The target was PIR Superfamily Protein, and the binder was a nanobody.

Target sequence: MKSCYSERPEMIQKLDDNSYAFNYNIEEVKKDDETYYECEQVIINESNINDDSIIRDVLLNNWDVNQQLKMVNDYFAYKLGLNKDEMCKTRYENFLDFRSKLKTSVTKSII

Starting nanobody sequence: EVQLVESGGGVVQPGGSLRLSCVASRINFWLSGMAWYRQTPGNQRDWLATITVLGRTHYADSVKGRFTVSRDNAKNTVYLQMNSLRPEDTALYYCRDNFGDYWGQGTLVTVSS

Predicted complex (target, then binder):
């Protein structure tokens, strides 16, 4: 979900006792005479968070469990020669690369 | 709506070079990989190259060593540098996002003397 801010937001922002905002893909936007920031935002409805819970919730915000399982199954079908569509390979590789990129970003923000 | 706009196509002699660009809008470039395909009349689109959000690349054997895919996330743009072009590289070239079924309109590359 896109969100707008007048100042650059932090990646992890406490909203109240039981929720956080995770902000990623933060971009400066200059439109007309205004400068503001847009980002993708995930609301995490948990009072206690850690790297793993943030990563899980961000991944689920983009792909539900069935979609994630399909990517894994498609990748193995490709590796076994049962499906020759290169996108079966590259979708899962990109998913894992996104997860790795996210983990690096989250670790820097918490630690 | 998602829009993918390819550019940089044209006419070039064999052995020449071209650089294609694909500007993506309303795609979360932070999370999505990009791919290049090409199509000749009467044929299906052939996969050429893929680049992930971390810059991991893969190439079809037919273009490996001659084509290079790259991305500039700040500009929401993916590039295809095409070197040592051959007449069989003549095609309509498309970019595609890795997770969706969105395609651009394509940019025409013609390799002829």
């Amino acid at each position: 979900m896109k969100s707008c801010y007048s100042e650059r937001p932090e990646m992890i922002q406490k909203l109240d006792d039981n929720s956080y905002a995770f902000n990623y893909n933060i971009e400066e936007v200059k439109k007309d005479d205004e400068t503001y920031y847009e980002c993708e935002q995930v609301i995490i409805n948990e009072s206690n968070i850690n790297d793993d819970s943030i990563i899980r919730d961000v991944l689920l915000n983009n792909w539900d469990v069935n979609q994630q399982l399909k990517m894994v199954n498609d990748y193995f079908a490709y590796k076994l020669g049962l499906n020759k569509d290169e996108m079966c390979k590259t979708r899962y590789e990109n998913f894992l690369d996104f997860r790795s990129k996210l983990k690096t970003s989250v670790t820097k923000s918490i630690i | 709506e998602v829009q993918l706009v390819e550019s940089g196509g044209g006419v070039v002699q064999p052995g020449g070079s071209l650089r294609l660009s694909c500007v993506a809008s309303r795609i979360n470039f932070w999370l999505s990989g990009m791919a290049w395909y090409r199509q000749t009349p009467g044929n299906q689109r052939d996969w050429l190259a893929t680049i992930t959000v971390l810059g991991r690349t893969h190439y079809a054997d037919s273009v490996k060593g001659r084509f290079t895919v790259s991305r500039d996330n700040a500009k929401n743009t993916v590039y295809l540098q095409m070197n040592s072009l051959r007449p069989e590289d003549t095609a309509l070239y498309y970019c595609r996002d890795n997770f969706g079924d969105y395609w651009g309109q394509g940019t025409l590359v013609t390799v002829s003397s």

All structures and binding outcomes described here were computed, not measured.

A first pass on N28S, T52S and V53N seemed to hurt predicted binding badly. In the starting binder, Asn28 hydrogen-bonded to target Tyr24 and Asn25, Thr52 hydrogen-bonded to target Asp97, and Val53 rested against target Asn94, Asp97 and Phe98. The variant could not be placed reliably on the target. Shortening two side chains and making a third polar may have weakened several anchors at once, but no single swap could be blamed. The starting sequence remained the working design.

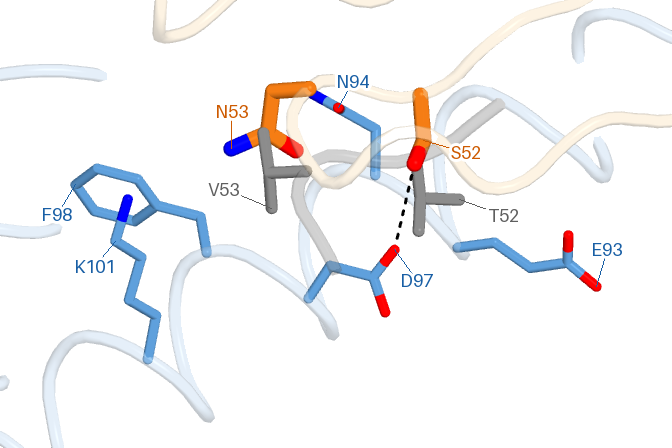
V53N and T52S are shown near target Glu93, Asn94, Asp97 and Phe98, with old side chains in gray, new ones in orange and target residues in blue. Each close-up shows one of several predicted models, with close polar atoms joined by dashes; the text counts only contacts that most of the models share.

In the second step, H58N raised predicted binding. The binder's His58, in CDR2, had leaned on target Lys89 and Glu93 while hydrogen-bonding only to the glutamate. Asn58 bonded to both, probably because its amide can accept a hydrogen bond from lysine while donating one to glutamate. Binder Tyr37 also came against target Met87, and binder Arg56 against Glu93. The swap entered the working design.

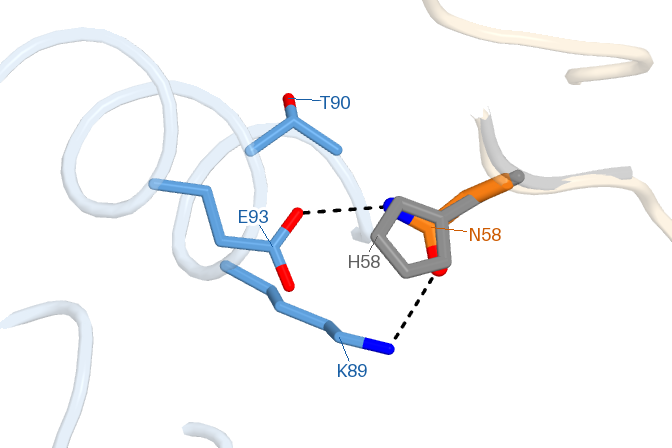
H58N is shown beside target Lys89, Thr90 and Glu93.

Two swaps were made next, L31I and T50S, and the predicted outcome was essentially no change. Binder Ile31 kept leucine's contacts with target Trp63 and Phe98 and its backbone hydrogen bond to Asn94, and also reached Tyr24. Binder Ser50 sat against target Thr90, as threonine had. These conservative swaps apparently preserved what mattered, and neither was carried forward.

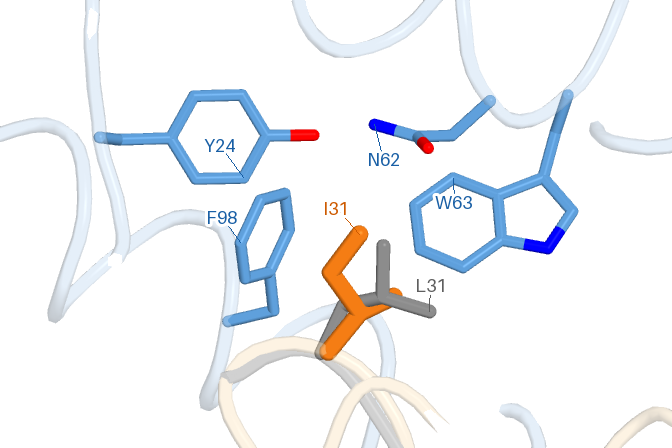
L31I is shown among target Tyr24, Asn62, Trp63 and Phe98.

Per the model, G33L probably impaired recognition of the target severely. The binder's Gly33, in CDR1, had come close enough to target Asn94 for a backbone hydrogen bond. With leucine there, no dependable pose emerged, which suggested that the surrounding side chains in this design left no room for the added bulk. The working design kept glycine.

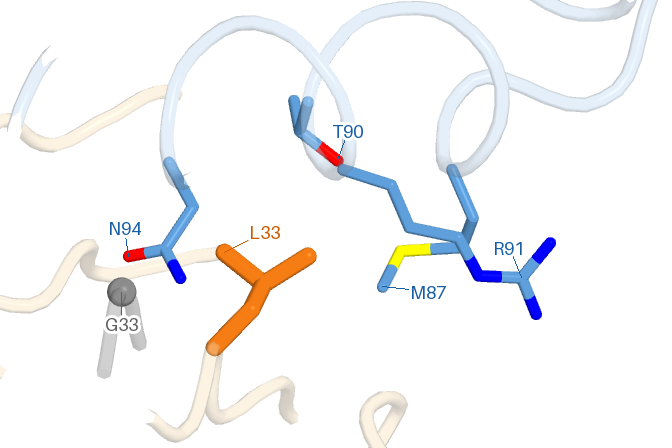
G33L is shown with target Met87, Thr90, Arg91 and Asn94.

A quick pass on L31T and V53L seemed neutral for predicted binding. Binder Thr31 stayed on target Trp63 but traded Phe98 for Asn62, while binder Leu53 reproduced valine's contacts with Asn94, Asp97 and Phe98. Elsewhere, hydrogen bonds appeared to target Thr90, Asn94 and Asp97, and binder Asn58 lost its bonds to Lys89 and Glu93. The gains and losses may have cancelled, and the working design was unchanged.

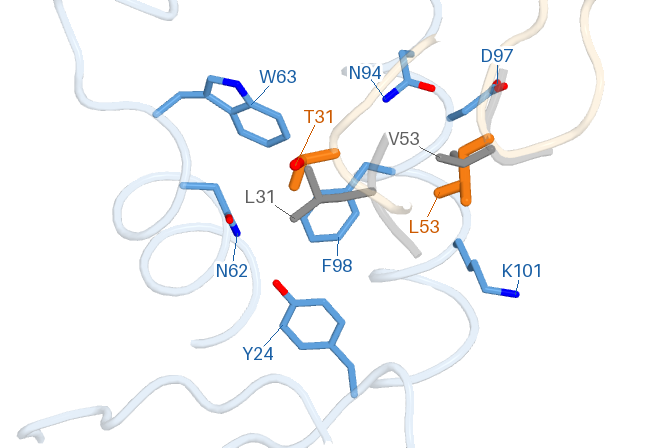
L31T and V53L are shown with target Asn62, Trp63, Asn94, Asp97 and Phe98.

Here L54F and G100P sharply lowered predicted binding. Binder Phe54 lay against target Asp97 and Lys101 just as leucine had, and binder position 100, in CDR3, made no lasting target contact before or after. Although binder Arg96 gained a salt bridge to target Asp85, the losses included the backbone bond from binder Gly33 to Asn94. Proline may have distorted a loop that relied on glycine's flexibility, but the larger ring at 54 could also have contributed. Both swaps were dropped.

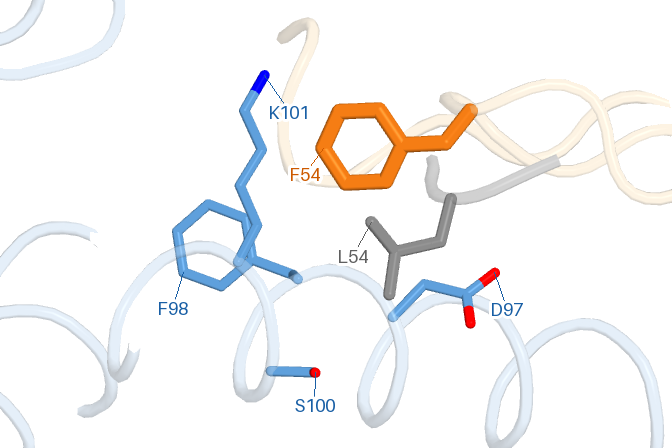
L54F is shown beside target Asp97, Phe98, Ser100 and Lys101.

The binder then received S32T and N58E, and the outcome was a steep decline in predicted binding. Its Ser32 had only grazed target Asn94, whereas its Asn58 had bridged target Lys89 and Glu93. The variant's placement was too uncertain to read. Glutamate could suit the lysine, but it cannot donate a hydrogen bond to Glu93 and would be expected to repel it. Threonine's share was not separated, and neither swap was kept.

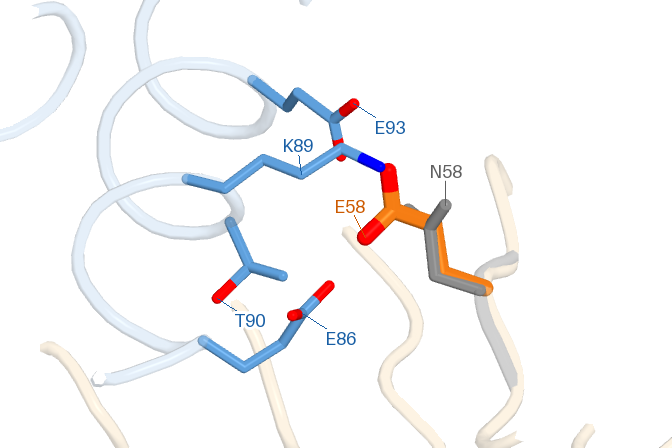
N58E is overlaid on the earlier design's pose, near target Glu86, Lys89, Thr90 and Glu93.

According to the model, S32T with T52D probably did serious harm to recognition. Binder Thr52 had nestled among target Glu93, Asn94 and Asp97, hydrogen-bonding to the last. Aspartate would put a negative charge between two acidic residues, a plausible reason why no convincing complex formed. Since S32T was present in both this step and the previous one, crowding from its extra methyl group remained another possibility. The working design stood.

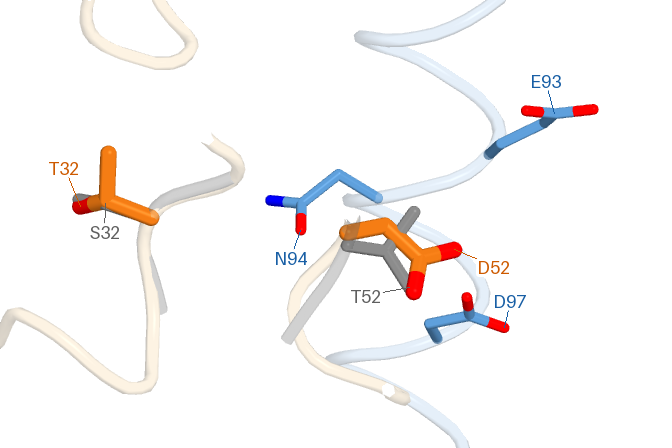
T52D and S32T are overlaid on the earlier design's pose, near target Glu93, Asn94 and Asp97.

A pass on G33L and L54E seemed to hurt modelled binding greatly, leaving no trustworthy pose. G33L had already done comparable damage alone in this design, so little could be learned about the second swap. Binder Leu54 had rested on target Asp97 and Lys101, where glutamate would meet both a like and an opposite charge. The pair was set aside.

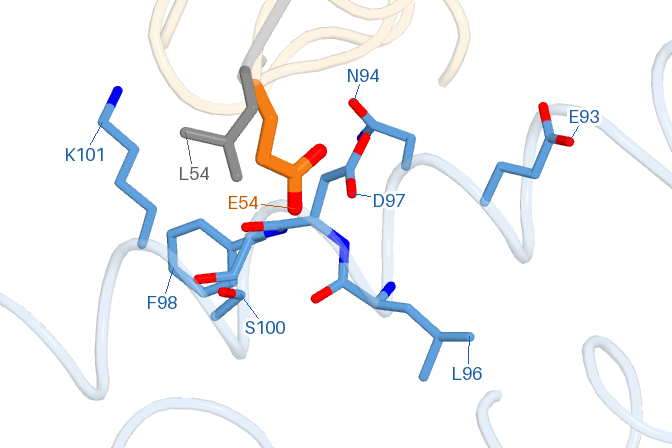
L54E is overlaid on the earlier design's pose, with target residues including Asp97, Ser100 and Lys101.

Here G33L, T50S and F99T together raised predicted binding. In place of glycine's backbone bond, binder Leu33 packed against target Thr90, Arg91 and Asn94. Binder Phe99 had covered target Trp63, Met71 and Arg91, but Thr99 only brushed Trp63 and Asn94, and binder Ser50 kept just a light touch on Thr90. Two binder framework residues gained contacts: Trp47 met target Met87, and Asn76 hydrogen-bonded to target Glu27.

The leucine that had been so damaging alone was therefore acceptable alongside two smaller residues. Because it touched target residues previously engaged by binder Thr50 and Phe99, the likeliest reading was that trimming one or both made room for it. All three swaps entered the working design as a set.

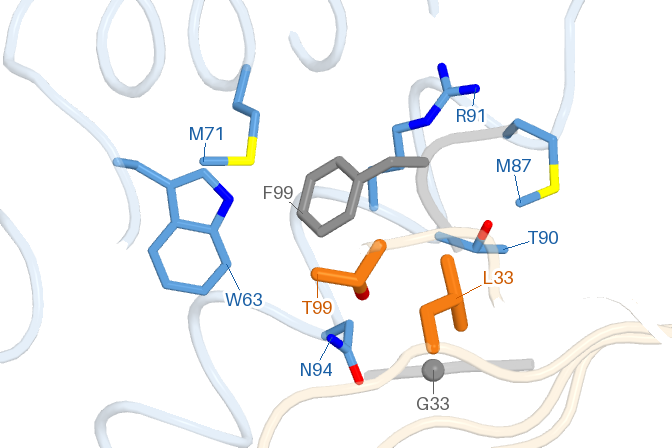
F99T and G33L are shown with target Trp63, Met71, Thr90, Arg91 and Asn94.

Three swaps followed, F29Y, W30Y and L54F, and the predicted outcome was a large decline. Binder Phe29 had scarcely reached target Asn25, but binder Trp30 had spread across target Met11, Tyr24, Asn25, Phe98, Lys101, Leu102 and Ser105. The variant found no well-defined position. A smaller, more polar tyrosine probably could not fill the tryptophan's site, although L54F had also featured in an earlier large decline. None of the swaps was retained.

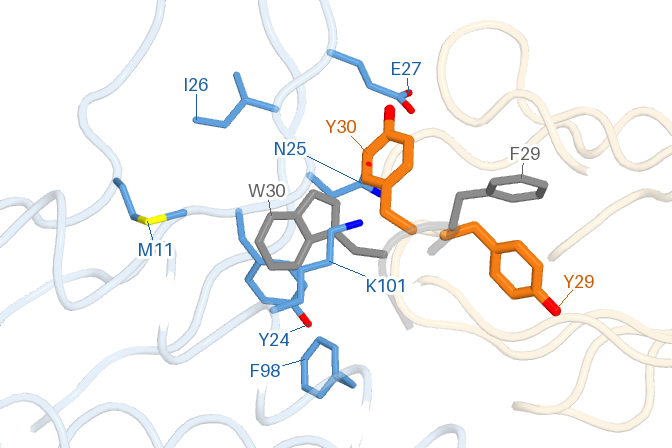
W30Y and F29Y are overlaid on the earlier design's pose, near target Met11, Tyr24, Asn25, Phe98 and Lys101.

Per the model, N28D and L31P probably weakened recognition a great deal. Binder Asn28 had hydrogen-bonded to target Tyr24 and Asn25 and lain against Glu40, whereas Asp28 merely skimmed Asn25. Binder Pro31 kept the backbone bond to target Asn94 but lost leucine's contact with Trp63. The bond from binder Asn76 to target Glu27 also disappeared. Either swap could have loosened CDR1, and both were discarded.

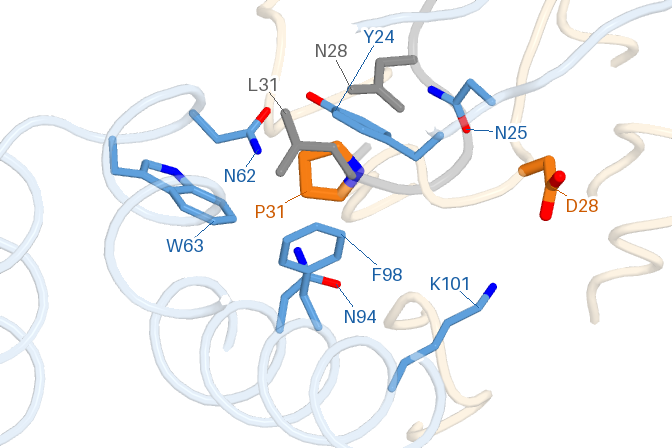
L31P and N28D are shown with target Tyr24, Asn25, Asn62, Trp63 and Phe98.

A quick pass on L31I and S32A seemed to help predicted binding. The contacts did not explain why: binder Ile31 met target Asn62, Trp63, Phe98 and Asn94 as leucine had, and binder Ala32 grazed Asn94 as serine had. L31I had been part of a neutral pair earlier, which hinted at a role for alanine, but that was in a different background. Both swaps joined the working design.

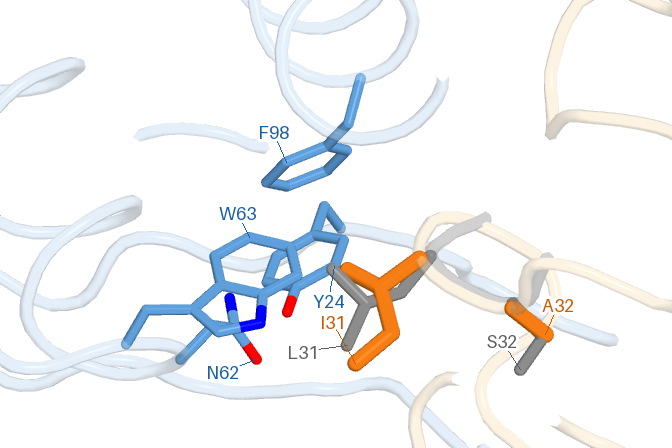
L31I and S32A are shown near target Tyr24, Asn62, Trp63 and Phe98.

Here N28D, on its own, lowered predicted binding sharply. Binder Asp28 lost asparagine's hydrogen bond to target Tyr24 and placed its negative charge next to target Glu40. Binder Trp30 also slipped off target Ser105, and binder Asn76 lost its bond to Glu27. Since the two side chains are nearly the same size, the isolated swap pointed to charge repulsion and lost hydrogen bonding. Asn28 stayed.

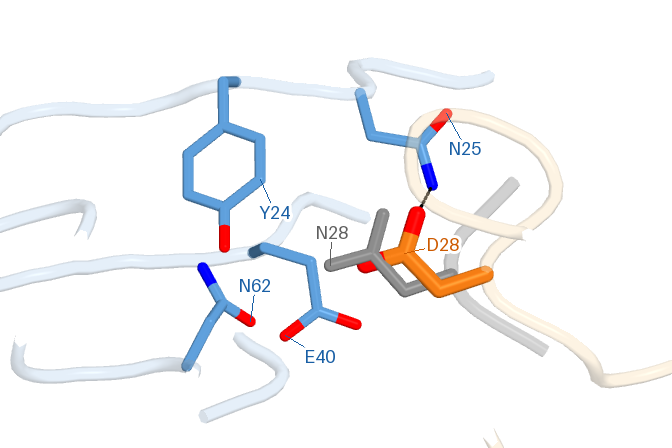
N28D is shown beside target Tyr24, Asn25, Glu40 and Asn62.

The binder was next given F29L and L33I, and the outcome was a decline in predicted binding. Its Leu29 remained peripheral, lightly touching target Asn25 and Glu27. Its Ile33 kept leucine's partners and added target Met87, but binder Trp47 lost that methionine, and binder Thr52 no longer packed against target Glu93 and Asp97. Isoleucine branches closer to the backbone and may have shifted the fit, though contacts were also gained elsewhere. Neither swap was adopted.

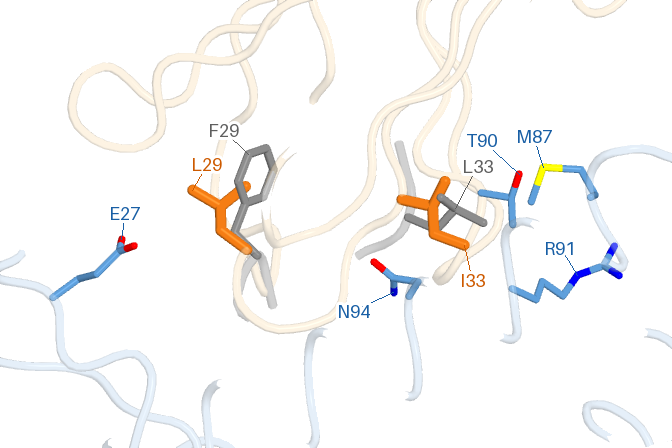
L33I and F29L are shown with target Glu27, Met87, Thr90, Arg91 and Asn94.

By the model's account, V53K probably impaired recognition severely. Binder Val53 had fitted against target Asp97 and Phe98 while its backbone bonded to Asn94. Despite the nearby aspartate, lysine yielded no credible pose. Leucine had been tolerated here in a neutral pair, so the site appeared to suit a moderate hydrophobic group better than a long, charged one. Valine was kept.

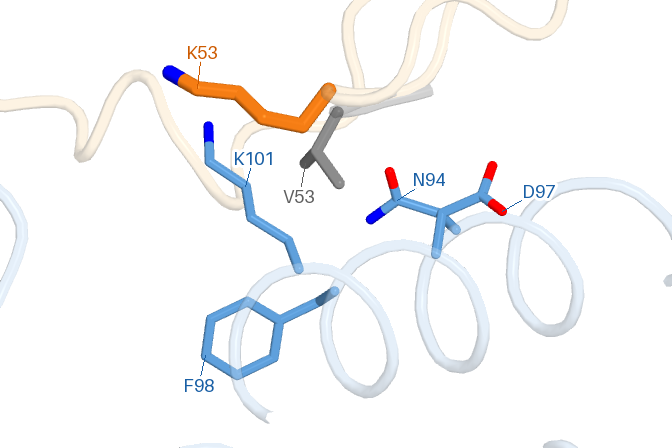
V53K is overlaid on the earlier design's pose, near target Asn94, Asp97, Phe98 and Lys101.

A pass on L33I and N98D seemed to hurt predicted binding. Binder Asp98 turned asparagine's hydrogen bond with target Arg91 into a salt bridge, and both new side chains reached target Met87. However, binder Thr52 lost its packing against target Asp97, binder Asn58 left Thr90, and binder Asn76 lost its bond to Glu27. Both steps containing L33I had declined, casting suspicion on it without isolating it. The salt bridge did not rescue the pair, and the working design was unchanged.

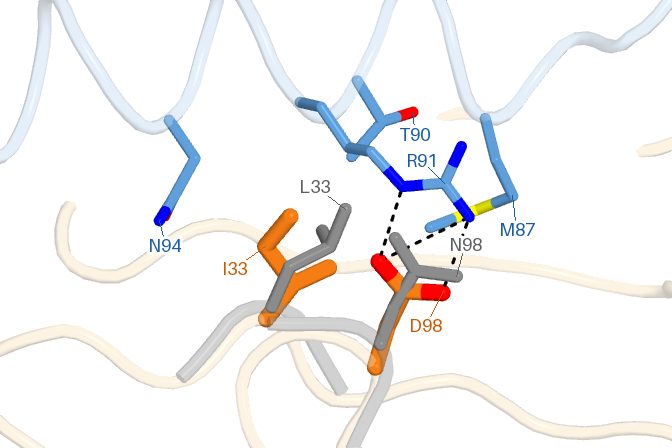
L33I and N98D are shown with target Met87, Thr90, Arg91 and Asn94.

The best design overall was the one from the thirteenth step. It carried L31I, S32A, G33L, T50S, H58N and F99T, had a confidently modelled interface, and was predicted to bind far better than the start.

Final nanobody sequence: EVQLVESGGGVVQPGGSLRLSCVASRINFWIALMAWYRQTPGNQRDWLASITVLGRTNYADSVKGRFTVSRDNAKNTVYLQMNSLRPEDTALYYCRDNTGDYWGQGTLVTVSS

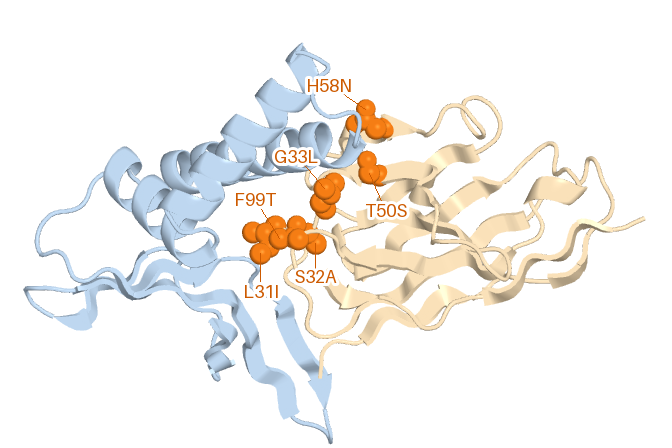
The whole final complex is shown with the target in pale blue, the binder in pale orange and the side chains that differ from the start as orange spheres.

The predictions favored a binder that held the target's helical face from Glu86 to Ser105 mainly through CDR1 and CDR2. In CDR1, that meant a neutral amide at 28 beside target Tyr24 and Glu40, tryptophan at 30 spanning Tyr24, Phe98 and Lys101, and an aliphatic residue at 31 against Trp63 and Phe98, although threonine was tolerated there in a pair. A small residue suited binder position 32. Leucine at 33 was favored only together with the smaller Ser50 and Thr99, so those binder positions are best treated as a unit.

In CDR2, the preferred design had threonine at 52 bonding to target Asp97, aliphatic residues at 53 and 54, arginine at 56 paired with Asp97, and asparagine at 58 bridging Lys89 and Glu93. Backbone bonds from binder positions 31 and 53 converged on target Asn94, while CDR3 supplied a hydrogen bond from Asn98 to target Arg91.

The clearest things to avoid, by these predictions, were aspartate at binder position 28, lysine at 53, and leucine at 33 without accompanying room. Acids at 52, 54, 58 and 98, prolines at 31 and 100, either swap at 29, and Tyr30, Thr32, Ile33 and Phe54 in the binder appeared only in unfavorable combinations, so the case against each was weaker. Although this target surface carried many charges, every step that added one to the binder lowered predicted binding, and the model favored neutral hydrogen bonding and well-fitted packing instead.